Engineer: The target is a lipocalin-like domain-containing protein from Flavobacteriaceae: MRRTVNFILMICCLSISNAQSGNSTCNTGSQAIVQPFVGEWEESDLKDGSEVFIGRLSTKLNLDDCVLTQRFISADSTFKYQSQGFVNPATQLWEETYVFNSGRYSKYLWIVDGDVLYTLRIGGSRHIDNQHGLKYIDIRKDQFTVVQEESIDGGVTWVKRDTTRIKRLH

The starting nanobody, numbered sequentially along its chain, is: QVQLQESGGGLVQPGGSLRLSCAASGSTDSIYMIGWYRQVPGKERELVATINRKGDTNFADSARGRFTISRGNAKNTVYLQMNNLKPEDTAVYYCWSIQIGGGLSMTWGQGTQVTVSS

The two are predicted to dock like this:
Amino acid sequence: MRRTVNFILMICCLSISNAQSGNSTCNTGSQAIVQPFVGEWEESDLKDGSEVFIGRLSTKLNLDDCVLTQRFISADSTFKYQSQGFVNPATQLWEETYVFNSGRYSKYLWIVDGDVLYTLRIGGSRHIDNQHGLKYIDIRKDQFTVVQEESIDGGVTWVKRDTTRIKRLH
Amino acid sequence: QVQLQESGGGLVQPGGSLRLSCAASGSTDSIYMIGWYRQVPGKERELVATINRKGDTNFADSARGRFTISRGNAKNTVYLQMNNLKPEDTAVYYCWSIQIGGGLSMTWGQGTQVTVSS
């Protein structure tokens, strides 16, 4: 209840801002959805009440806030990705393409429902029968939590794989 | 689970109109967004139009102004009205939905052929 109000209110208010912009080519107000995630971050696994550092994340808005760019490097530098995202005009939702240092790619869609941001894998270089996505919760200016989930039965049941805490670098 | 069944495809002359239907069944209260993709053989599927739970509609540039999307009175059916059809609109049209339950899931229909030819 308390945790959702600012995020949701920004989405609602930005509909008015879009009407006043007039000249924005990618304008929808959707930038407010991704703005809390912009910055430089450390990501840690949450295990039994402790945090274990796993890597660093950089998130930026480019091209007049029309393009979202993310970059991740794991603590041991063996796992890396870059992403580029934009608002799809046919959904008015952010879509991202991730490219991994394995040479594979995956495409994700972002959806806000209540105070939770969900992602859903919508495509990629490999066919997978599993549904895979992230649930972003407890979103604050200086931290948020990501729960990685997978469903092997078409979204009927979900298994939690990982929970991470992402904290802003000072 | 959500199941989707398309209907309404067929052969139509250039400049003509066609109305596609998508009947959703199962856990339909969980549907966040529903809409239409199309696919020309040998190409990637292309999103055409969507309608969300609140009734907001959105369109790809190729469909804007010619296509409309609406929800039926009984609520588990979504329609794609396609006007002023062109040969370039020839494709298999797929109903598609996103559901929110424990997480997000995605469902595809089986597809319906639309052919626009003189």

All structures and binding outcomes here come from predictions, not measurements.

The first mutant combines Ile98Pro and Gly103Ala in the binder's CDR3. What happens?

Analyst: Computed binding goes down sharply. In the parent sequence, Ile98 rests against the target's Ile111 and Leu120, while Gly103 only grazes its Tyr118, Glu149 and Trp158. The mutant cannot be placed reliably on the target. Proline may distort the backbone, but the two effects are not separated.

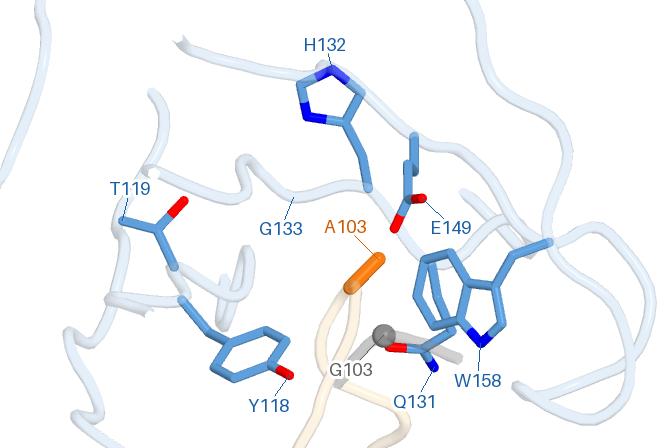
Gly103Ala is overlaid on the earlier pose near target Tyr118, Glu149 and Trp158, with the old residue gray, the new orange and the target's residues blue. Dashes in these pictures mark polar contacts in a single prediction; the text goes by what most predictions agree on, which may be fewer bonds.

Engineer: Back on the starting sequence, what about Phe59Glu in CDR2?

Analyst: Computed binding is about the same. Either side chain merely brushes the target's Pro89 and Ala90, which suggests this position contributes little. The swap is not kept.

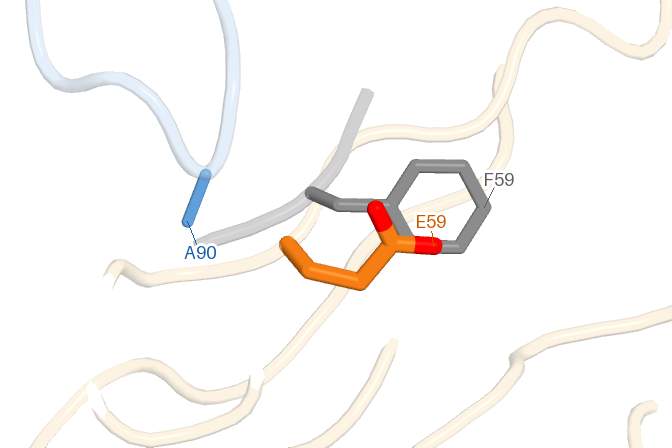
Phe59Glu is shown beside target Ala90.

Engineer: And Met106Asp in CDR3?

Analyst: It is a comparable predicted binder, so the parent sequence stays. Methionine lies against the target's Ile122, whereas aspartate meets Leu120, and binder Ser105 loses contact with target Gln131. A hydrophobic side chain seems optional here.

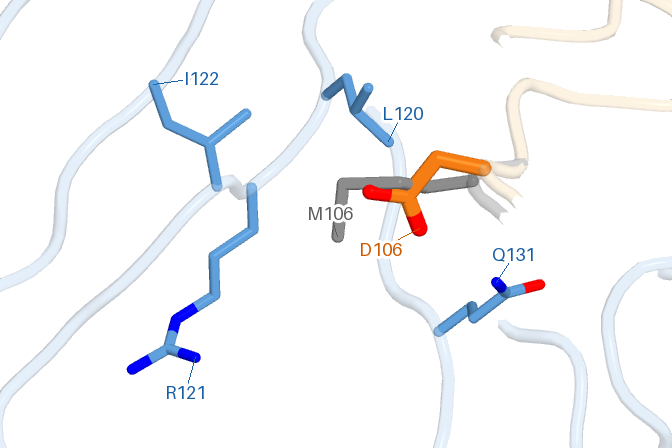
Met106Asp appears with target Leu120, Ile122 and Gln131.

Engineer: How do Tyr32Asn and Met33Phe fare together in CDR1?

Analyst: They make a far poorer predicted binder. Tyr32 originally sits against the target's Ile111, and Met33 against its Thr91 and Leu93. The mutant has no dependable bound arrangement. Losing the tyrosine ring or replacing flexible methionine with a rigid ring could each be responsible.

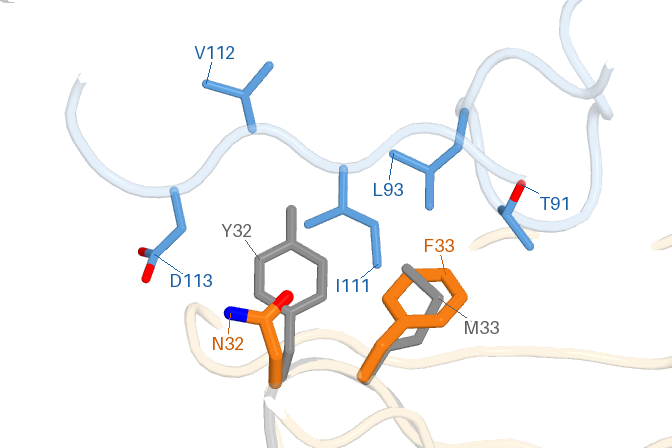
Tyr32Asn and Met33Phe are overlaid on the earlier pose near target Thr91, Leu93 and Ile111.

Engineer: What comes of Gly103Ile with Met106Trp, both in CDR3?

Analyst: Computed binding goes down. Ile103 presses on the target's Glu149 and Trp158, which glycine hardly reaches. Trp106 trades target Ile122 for Leu120 and Gln131, with a backbone hydrogen bond to the latter, while binder Ser105 loses Gln131. These contacts do not readily explain the decline.

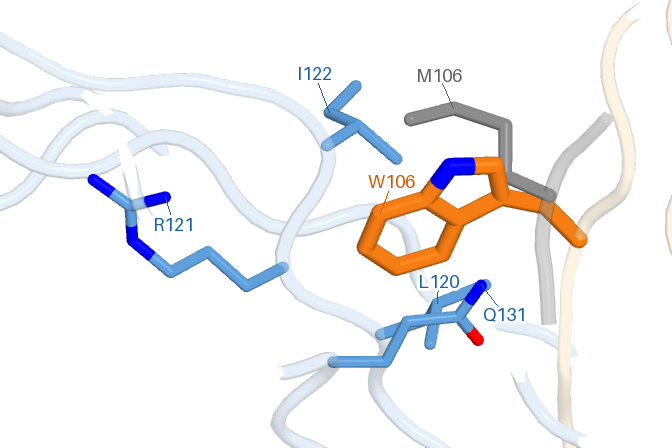
Met106Trp is drawn with target Leu120, Ile122 and Gln131.

Engineer: Take Tyr32Asp in CDR1 with Asn58Arg in CDR2.

Analyst: That mutant is a much poorer predicted binder, and its placement is uncertain. Charges replace both the ring on target Ile111 and the compact amide against target Ala90, Thr91 and Gln92. The pair cannot tell us which matters more.

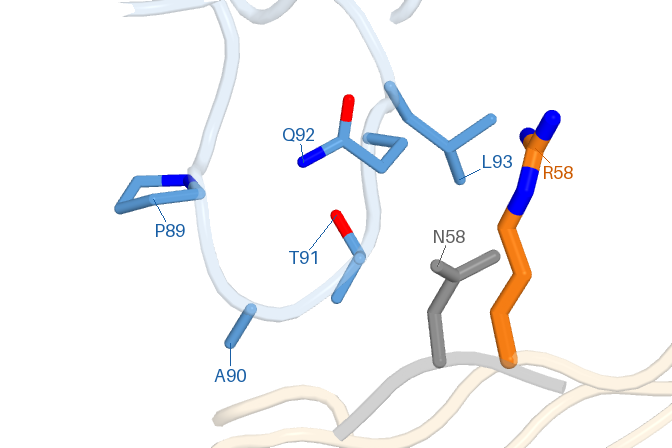
Asn58Arg is shown near target Ala90, Thr91 and Gln92.

Engineer: What does Ile98Glu do alone?

Analyst: Computed binding goes far down, with no reliable complex. Isoleucine suits the hydrophobic surface of target Ile111 and Leu120, where a carboxylate would probably shed water without finding a partner.

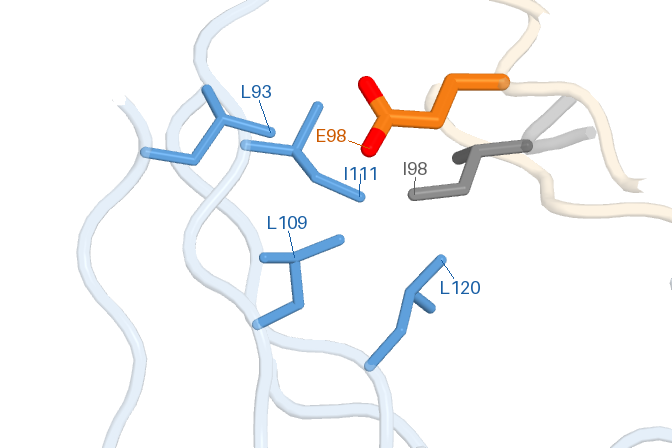
Ile98Glu appears with target Leu109, Ile111 and Leu120.

Engineer: And Tyr32Asp by itself?

Analyst: It is a far poorer predicted binder, again without a settled position. This swap is therefore damaging even without Asn58Arg. A short, charged side chain presumably cannot cover target Ile111 as the aromatic ring does.

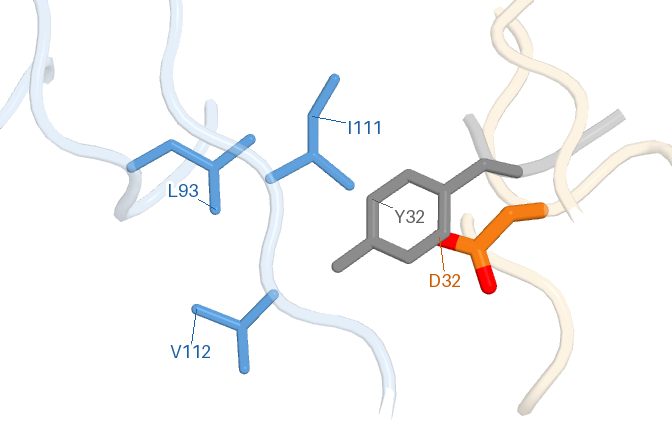
Tyr32Asp is drawn beside target Leu93, Ile111 and Val112.

Engineer: How about Tyr32Val with Gly102Trp in CDR3?

Analyst: Computed binding goes down steeply. The parent sequence has Tyr32 on target Ile111 and a hydrogen bond from the Gly102 backbone to target Lys135, but the mutant yields no trustworthy contacts. Valine may be too short, tryptophan too bulky, or both.

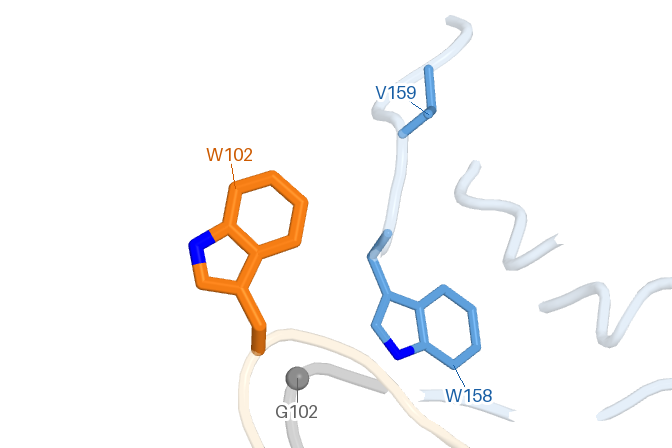
Gly102Trp is shown with target Trp158 and Val159.

Engineer: What follows from Asn58Asp?

Analyst: The result is a poorer predicted binder. Asparagine touches the target's Ala90, Thr91 and Gln92, while aspartate keeps only Ala90. Farther away, CDR3 loses the contacts of Ile100, Gly102 and Ser105 with target Tyr118, Lys135 and Gln131, respectively. The side chains are similar in size, so the added charge or lost amide may shift the whole binder.

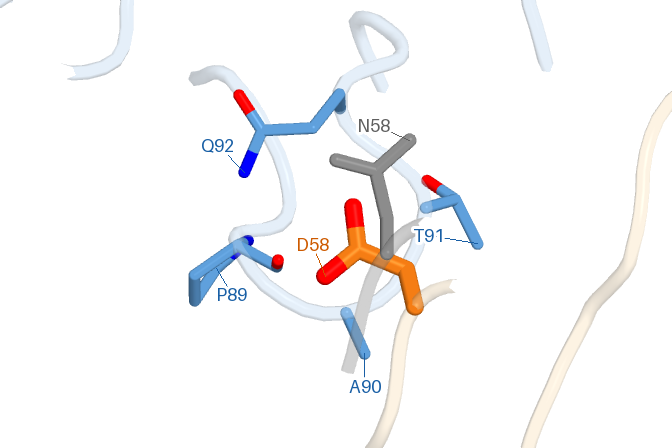
Asn58Asp appears alongside target Ala90, Thr91 and Gln92.

Engineer: And Gly102Phe on its own?

Analyst: Computed binding goes down a long way. The backbone hydrogen bond to target Lys135 disappears, and the new ring only skims target Trp158. Target Thr91 also changes partners, from binder Asn58 to Leu47. This part of the loop probably accommodates a large ring badly.

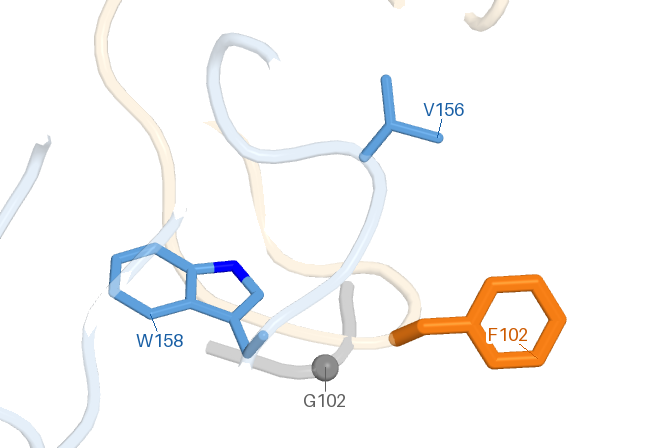
Gly102Phe is drawn near target Val156 and Trp158.

Engineer: What happens with Leu104Ser in CDR3?

Analyst: It is a much poorer predicted binder. Leucine nestles against the target's Ile111, Tyr118, Thr119 and Leu120, and the serine mutant finds no convincing fit. A polar hydroxyl seems ill suited to this largely hydrophobic patch.

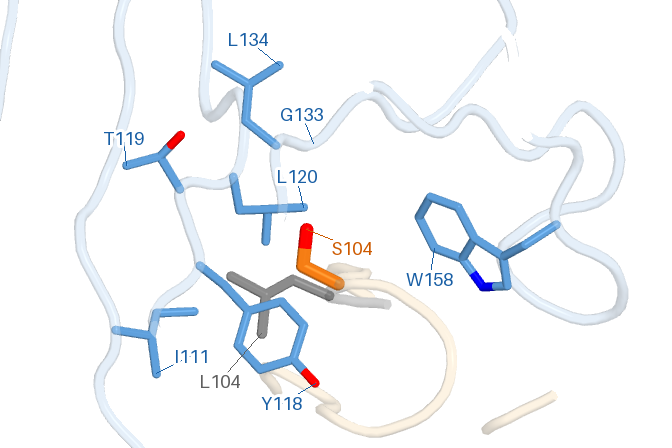
Leu104Ser is shown among target Ile111, Tyr118, Thr119 and Leu120.

Engineer: What about Arg53Lys in CDR2 together with Leu104Ala?

Analyst: Computed binding goes up greatly, and this becomes the parent sequence. Neither residue at 53 contacts the target steadily. Ala104 retains only target Tyr118 from leucine's patch, while binder Tyr32 gains a hydrogen bond to the backbone of target Val112. Alanine may let the binder settle differently while staying nonpolar, unlike serine, although its effect is not isolated from Arg53Lys.

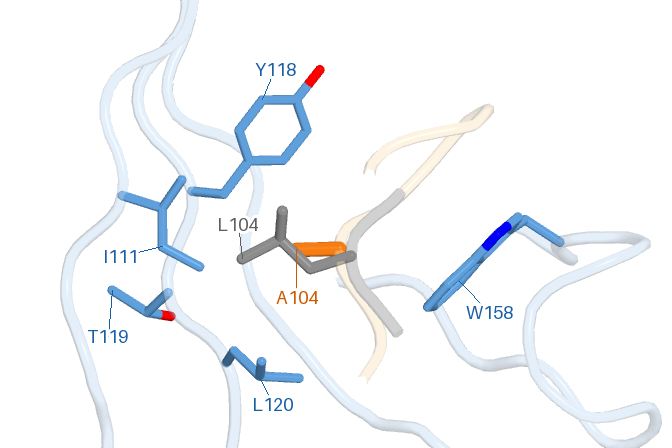
Leu104Ala appears with target Ile111, Tyr118 and Leu120.

Engineer: On that parent sequence, how do Ile100Leu and Gly102Ser in CDR3 fare?

Analyst: Computed binding holds roughly steady, and neither swap is kept. Leu100 preserves isoleucine's contacts with target Asp113 and Tyr118 and adds Ile111. Gly102 now makes only glancing contacts, whereas Ser102 hydrogen-bonds to target Glu149, bonds through its backbone to Lys135 and leans on Trp158. The extra contacts bring no clear predicted gain.

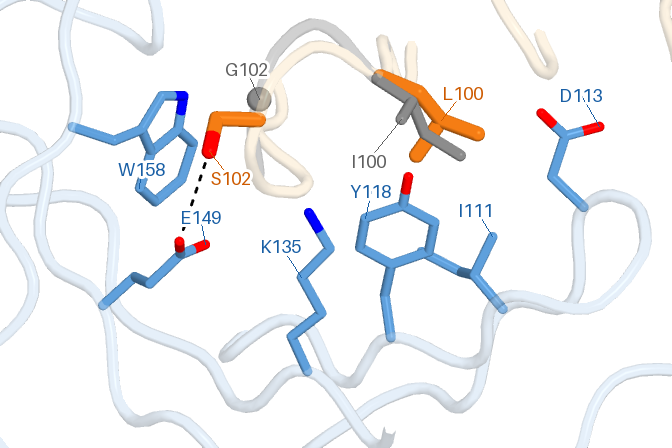
Ile100Leu and Gly102Ser are drawn with target Ile111, Tyr118, Lys135 and Glu149.

Engineer: And Gly103Arg?

Analyst: It is a better predicted binder and is carried forward. Where glycine scarcely reaches the target, arginine forms a salt bridge with Glu149 and lies against Trp158. Binder Ala104 gains target Leu120 and Met106 gains Gln131, while binder Trp96, Ile98 and Ser105 lose Leu109, Leu120 and Gln131, respectively. Charge pairing plausibly supplies what isoleucine here cannot, though that earlier mutant also differs elsewhere.

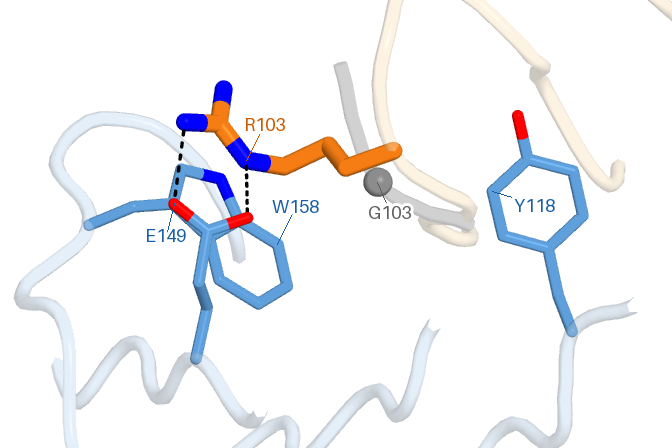
Gly103Arg is shown beside target Tyr118, Glu149 and Trp158.

Engineer: Which design is best overall?

Analyst: The one carrying Arg53Lys, Gly103Arg and Leu104Ala, a far better predicted binder than the start, with a confidently modelled interface: QVQLQESGGGLVQPGGSLRLSCAASGSTDSIYMIGWYRQVPGKERELVATINKKGDTNFADSARGRFTISRGNAKNTVYLQMNNLKPEDTAVYYCWSIQIGGRASMTWGQGTQVTVSS

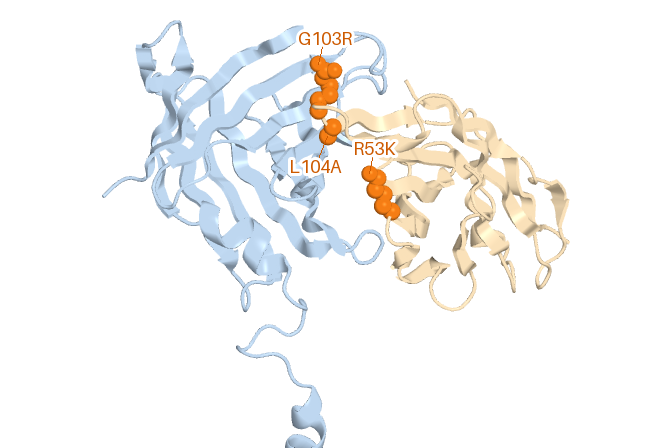
The final complex has the target in pale blue and the binder in pale orange, with changed side chains as orange spheres.

Engineer: What does this target want from a binder?

Analyst: The predictions favor nonpolar cover for the target's strand residues Ile111, Tyr118 and Leu120. On the binder, that means isoleucine at 98, isoleucine or leucine at 100, a small alanine at 104 (seen only alongside Lys53), and tyrosine at 32, which also hydrogen-bonds to the target backbone. Around that core, they favor neutral Asn58 against target Ala90 to Gln92, and positive Arg103 opposite target Glu149. Binder Met33, Thr50 and Glu44 add packing, a hydrogen bond and a salt bridge to target Lys107, respectively, though none is varied alone.

Binder positions 59 and 106 appear tolerant. The predictions disfavor acidic residues at 32, 58 and 98, serine at 104 and a bulky ring at 102, and added contacts alone do not guarantee better computed binding.